How can a small protein hold a surface where acidic side chains crowd around hydrophobic patches and strand backbone? Covering polar groups costs them their water, and new contacts must repay that cost. The target here is a regulator of ribonuclease activity B domain-containing protein from Planctomycetota. All structures and binding effects below are computed; nothing is measured.

Target: MQFPSDENGDVLRSMFESGMDLTAAYDIDFEHIFPDLQSAERMCERTAPLGHHPELRELNEPDYTRQGFYYEVRVCVRIVPTHADITRLEQELGHLAESCGGQADGWGVLQD

Starting minibinder, 78 residues: SPPFPFIWSKKRLEGISPITAAERALPRIAKAIRRRKEEVGGSDPDALRYLEEQERQTKEEERRLWEAIRREEEAERQ

Predicted structure:
């Protein structure tokens, strides 16, 4: 299987080489970080109508709070993790987070 | 054997220590274990016992990583 030569392609290659079946669906967590509760709540309000499952939590880790980030919103989407769909969702949700005053902080998946 | 389930993650923010990145993964692993325990229920006692041990190990690792984070923070104050 051939993967694009970008960060998302590198992660997907690692998933494939570890033995994951990339034709199956997985719960993908797209992470976003915010400076205040109100911004994080706006992200949740705008994400839920899209049919995704936002989860808001307080960030207590010093590496985040020292940089001014106190809340995270994780948007869980069940999809087949193709490079195109991962990249599209990352960008769409990242732009949404920016409109709310936050920013994307990557994505992840639990192997099941 | 590797922890169950595995996590694959990509981060954007710079300046996040490997310890902090690892700590942030553990609550998601714990949630996945709880969900799997609910799916198994009483139907497979050996699988349930295995998942309970994995949950115990994950909680212990989370505590250990928070202690490491505190040690890093204290060292930075000096």
């Amino acid at each position: 299987m051939q993967f694009p030569s970008d960060e998302n392609g590198d992660v997907l290659r690692s998933m494939f080489e570890s033995g994951m079946d990339l034709t199956a669906a997985y719960d993908i967590d797209f992470e976003h970080i915010f400076p205040d509760l109100q911004s994080a709540e706006r992200m949740c309000e705008r994400t839920a109508p899209l049919g995704h499952h936002p989860e808001l939590r307080e960030l207590n880790e010093p590496d985040y709070t020292r940089q001014g980030f106190y809340y995270e919103v994780r948007v869980c989407v069940r999809i087949v993790p193709t490079h195109a769909d991962i990249t599209r969702l990352e960008q769409e949700l990242g732009h949404l987070a920016e409109s709310c005053g936050g920013q994307a902080d990557g994505w992840g998946v639990l192997q099941d | 054997s590797p922890p169950f389930p595995f996590i694959w993650s990509k981060k954007r923010l710079e300046g996040i220590s490997p310890i902090t990145a690892a700590e942030r993964a553990l609550p998601r692993i714990a949630k996945a274990i709880r969900r799997r325990k609910e799916e198994v229920g009483g139907s497979d006692p050996d699988a349930l016992r295995y998942l309970e041990e994995q949950e115990r190990q994950t909680k212990e690792e989370e505590r250990r990583l928070w202690e490491a984070i505190r040690r890093e923070e204290e060292a930075e104050r000096q």

Substitutions are always in the binder. Each design is made from, and compared with, the best so far, called the parent.

## Design 1

Should K11→Q, L13→E and S17→T together bind worse than the parent? Yes, far worse, by prediction. Binder L13 leaves target I33, Y64, Q67 and F69, and the new glutamate finds no stable partner. Position 11 trades a salt bridge with target E31 for a backbone hydrogen bond to E7, position 17 loses target D63, and the pose shifts. No single substitution can be blamed.

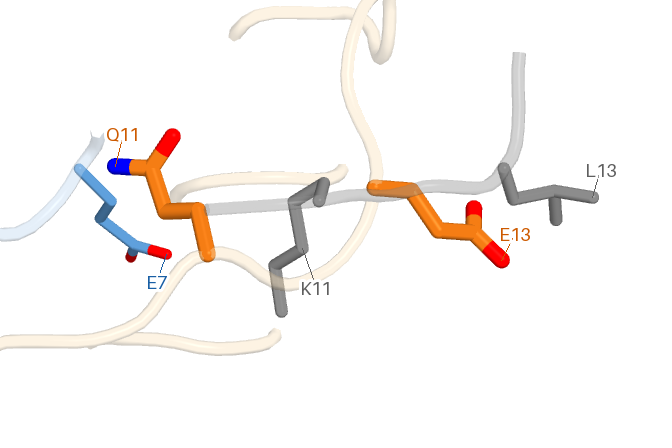
L13→E and K11→Q near target E7, with the old binder overlaid on the new pose; old side chains are gray, new ones orange and target residues blue. Throughout, dashed lines are the polar contacts of just the one model drawn; some don't hold up in repeat predictions, and the text doesn't count them.

## Design 2

Consider K10→Y, L13→Q and E23→D. Do they raise, lower or preserve binding? They lower predicted binding sharply. The parent's K10 pairs with target E7 and E90, and its E23 lies against target E61. This design has no reliable pose to compare, though losing the leucine again is suggestive.

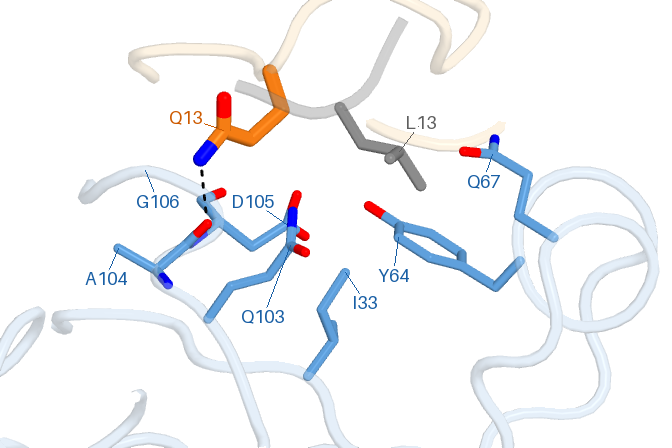
L13→Q with target I33, Y64, Q67 and D105.

## Design 3

What does F6→Y do to affinity? It raises predicted affinity, and this design becomes the parent. The phenylalanine only grazes the target. Tyrosine rests on target G108, V109 and L110 and hydrogen-bonds to D29, suggesting that the hydroxyl secures the ring against the strand.

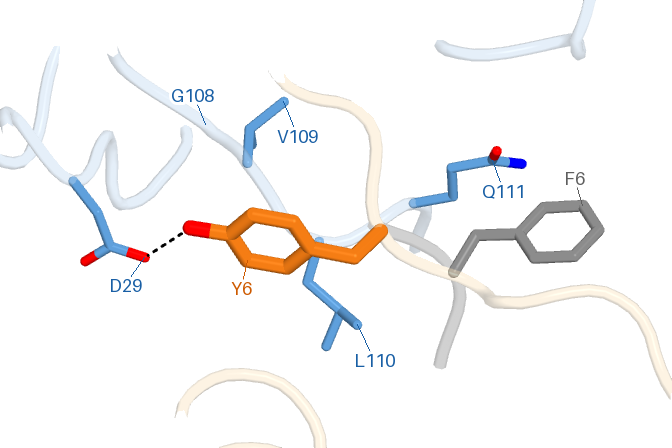
F6→Y with target D29, G108, V109 and L110.

## Design 4

Would we regret ordering R36→F? Probably, since predicted binding is far worse. Arginine brushes target D112, and phenylalanine merely brushes L110. Elsewhere, binder W66 loses target N60 and E61. Removing a positive charge near an acid may hurt, but such faint local contacts hardly explain so large a loss.

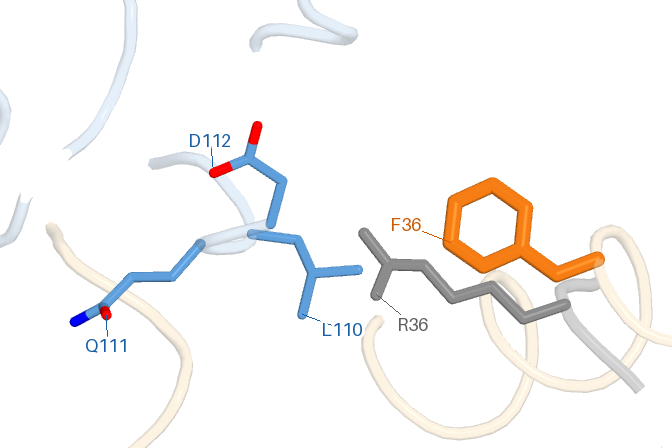
R36→F with target L110, Q111 and D112.

## Design 5

Should we expect weaker binding from S9→W, R35→Y and W66→H? Yes, much weaker, and no pose is dependable. In the parent, S9 hydrogen-bonds to the backbone of target W107, R35 pairs with target D27, and W66 covers target N60, E61 and P62. Tryptophan may crowd the serine's place, but the three effects cannot be separated.

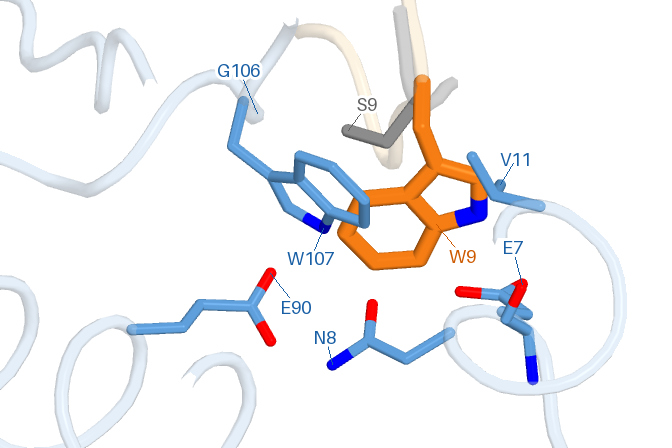
S9→W with target E7, V11, G106 and W107.

## Design 6

Take R12→V. Does binding rise, fall or hold? It falls steeply in the prediction. Arginine forms a salt bridge with target E90, lies over A104 and D105, and makes a backbone hydrogen bond to D105. Valine contacts only target G106, and binder L13 loses target I33 and Y64. The long, charged side chain apparently positions its neighbor too.

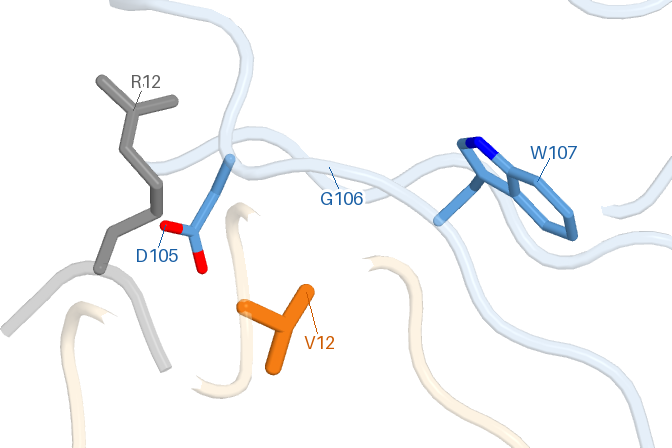
R12→V near target D105, G106 and W107, with the old binder overlaid on the new pose.

## Design 7

How do F4→I, P5→T and E76→R affect affinity? They improve predicted affinity, and all three are carried forward. Isoleucine reaches target L110 and D112, where phenylalanine had no lasting contact. Threonine keeps the backbone pairing with target Q111 and adds another hydrogen bond to it. Binder R36 gains a salt bridge with target D112. These gains plausibly outweigh position 76 exchanging a salt bridge with target R66 for like-charge contact, though none is tested alone.

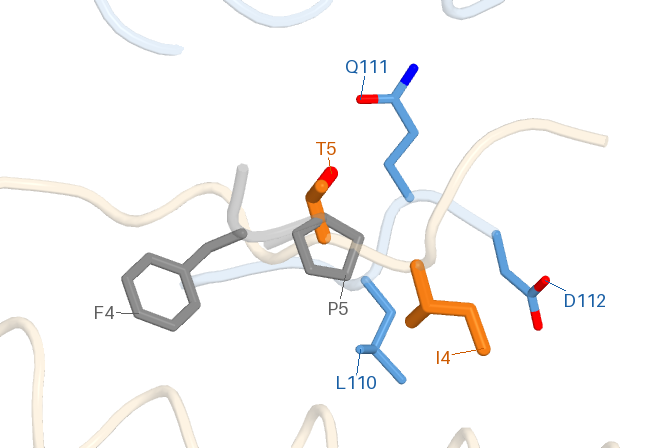
P5→T and F4→I with target L110, Q111 and D112.

## Design 8

Is S9→G a choice we would regret? Not really: predicted binding is about the same, and the parent stays. Glycine gives up serine's side-chain contacts with target W107 but keeps the backbone pairing, which seems to be the part that matters.

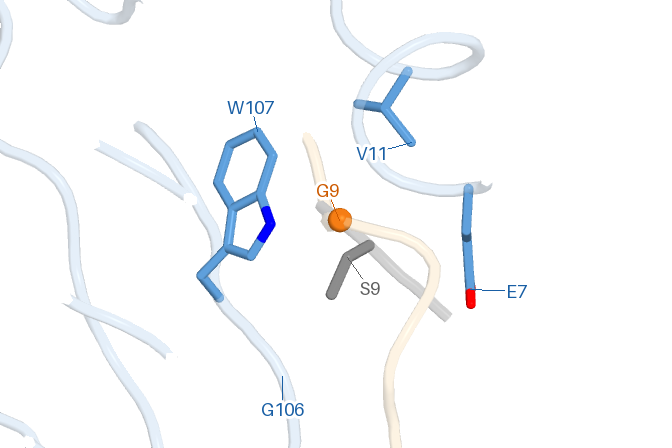
S9→G with target E7, V11, G106 and W107.

## Design 9

Should T20→I bind less well than the parent? No, about equally in the prediction, so threonine stays. Both side chains sit against target E61, D63 and Y64. Isoleucine cannot keep the hydrogen bond to D63, but its extra nonpolar surface may compensate.

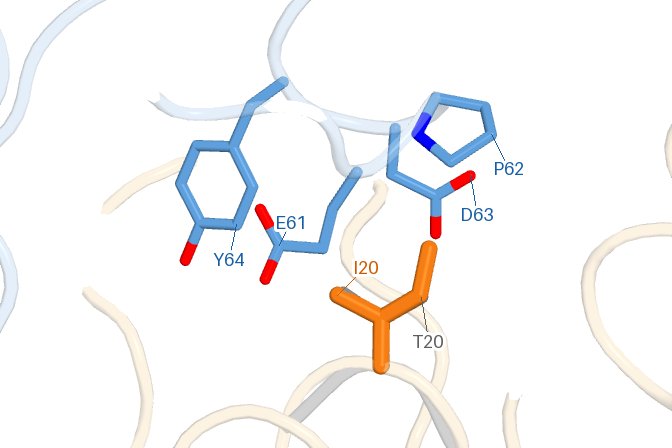
T20→I with target E61, P62, D63 and Y64.

## Design 10

Consider I7→L, K31→R and R76→S. Do they strengthen, weaken or preserve binding? They weaken predicted binding. Leucine retains the contacts with target M15 and V109, and arginine retains the salt bridge to target E55. Serine loses touch with target R66, removing packing but also a possible repulsion. The contacts leave the cause unclear.

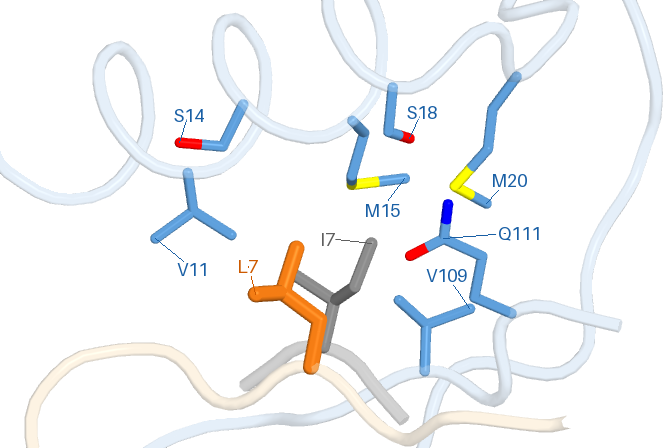
I7→L with target V11, M15, M20 and V109.

## Design 11

What happens to affinity with K10→G? Predicted affinity barely changes, and the parent stays. Lysine lies against target E7 and makes a backbone hydrogen bond to it, whereas glycine just skims target G106. The lysine therefore appears dispensable in this parent.

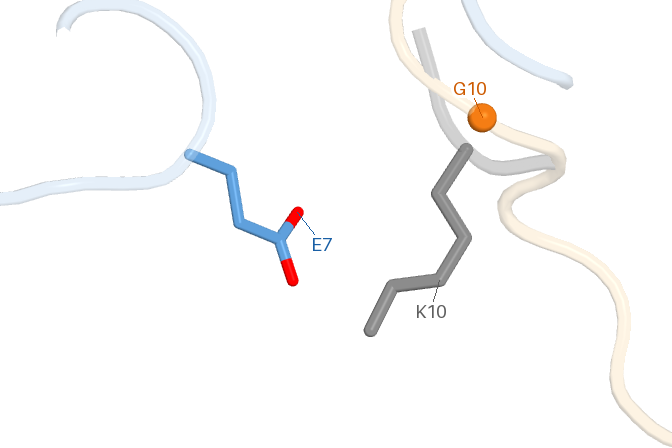
K10→G with target E7.

## Design 12

Would ordering L13→N be a mistake? Probably, as predicted binding drops greatly. Asparagine hydrogen-bonds to target E7 but abandons I33, Y64, Q67, F69 and the backbone bond to D105. Binder R12, E14 and I16 also lose contacts. This single substitution implies that the largely hydrophobic patch needs a nonpolar partner, consistent with the earlier glutamate and glutamine designs.

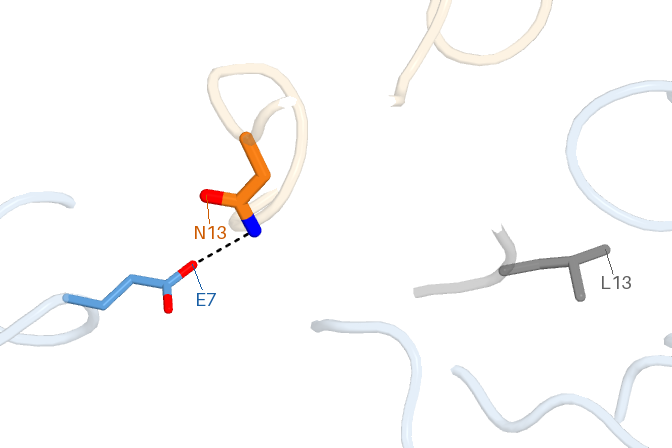
L13→N near target E7, with the old binder overlaid on the new pose.

## Design 13

Is G15→Y expected to bind worse than the parent? Yes, worse. Glycine hardly contacts target D63 and Q67. Tyrosine gains a backbone hydrogen bond to Q67, but binder L13 loses target Q67, F69 and D105. Glycine may permit a loop shape that seats the leucine.

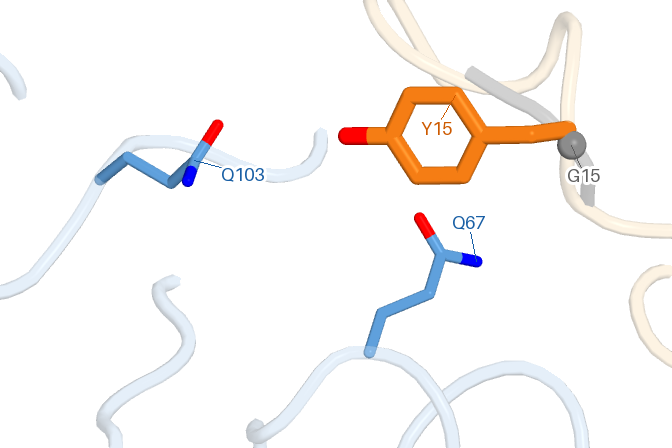
G15→Y with target Q67 and Q103.

## Design 14

Now take E23→N. Is binding raised, lowered or preserved? Predicted binding is raised, and this design becomes the parent. Glutamate places a negative charge beside target E61, while neutral asparagine hydrogen-bonds to it. Replacing repulsion with a hydrogen bond is the likely benefit.

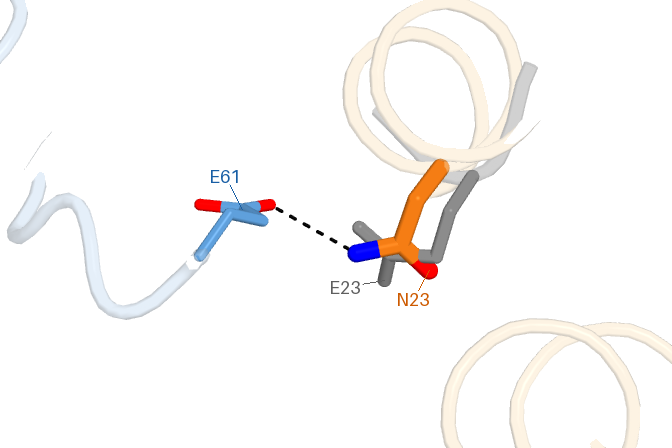
E23→N with target E61.

## Design 15

What does W66→R do to affinity? It reduces predicted affinity. The binder's tryptophan lies on target N60 and E61, while arginine makes no persistent contact despite the nearby acid. A broad ring seems to suit this loop better than a flexible positive charge.

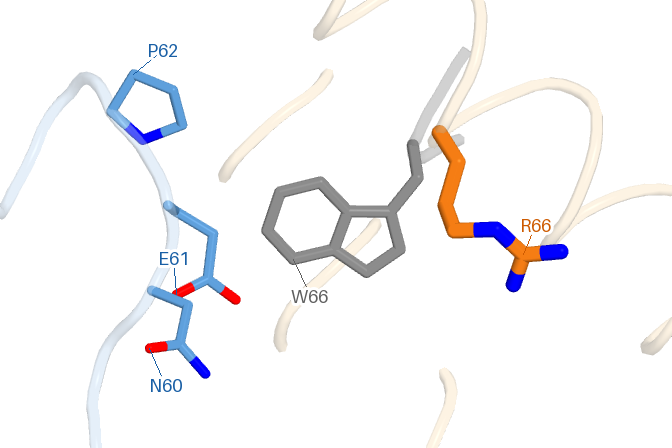
W66→R with target N60, E61 and P62.

## Design 16

Would we regret E52→T? Not really, since predicted binding is essentially unchanged, and the parent stays. Neither side chain, on the binder's second helix, makes steady contact with the target.

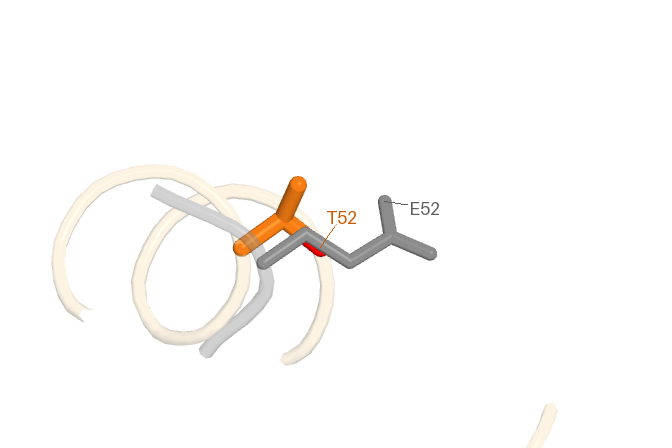
E52→T, with no target residue close enough to draw.

## What the target favors

Design 14 is the best overall, carrying F4→I, P5→T, F6→Y, E23→N and E76→R. Its modelled interface is confident, and it is predicted to bind far better than the start.

Final sequence: SPPITYIWSKKRLEGISPITAANRALPRIAKAIRRRKEEVGGSDPDALRYLEEQERQTKEEERRLWEAIRREEEARRQ

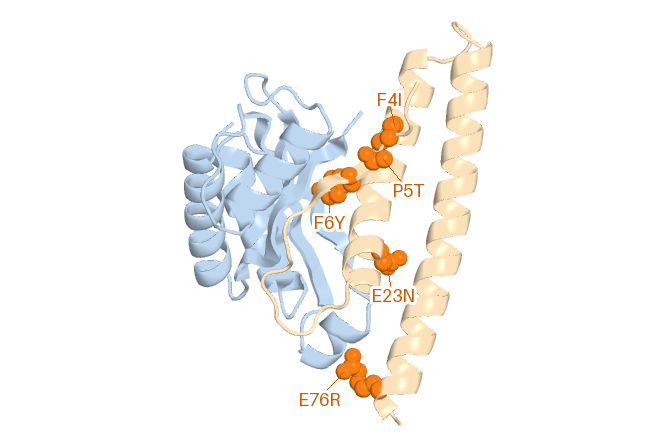
The final complex, with the target pale blue, the binder pale orange and side chains that differ from the start as orange spheres.

The predictions favor a binder whose backbone at positions 5, 7 and 9 pairs with target Q111, V109 and W107, with Y6 reaching target D29. The following loop wants a long, positive R12 for target E90, a hydrophobic L13 against target I33, Y64 and F69, and glycine at 15.

On the helices, they favor a neutral hydrogen-bond donor at 23 and an aromatic W66, both beside target E61, and retaining R36 near target D112. Binder R24 bridges target E31, E72 and D105, although no substitution tests it.

Binder positions 9, 10, 20 and 52 each tolerate the one substitution tried alone. The predictions argue against a polar residue at 13, a short nonpolar one at 12, bulk at 15, an acid at 23, phenylalanine at 36 and arginine at 66.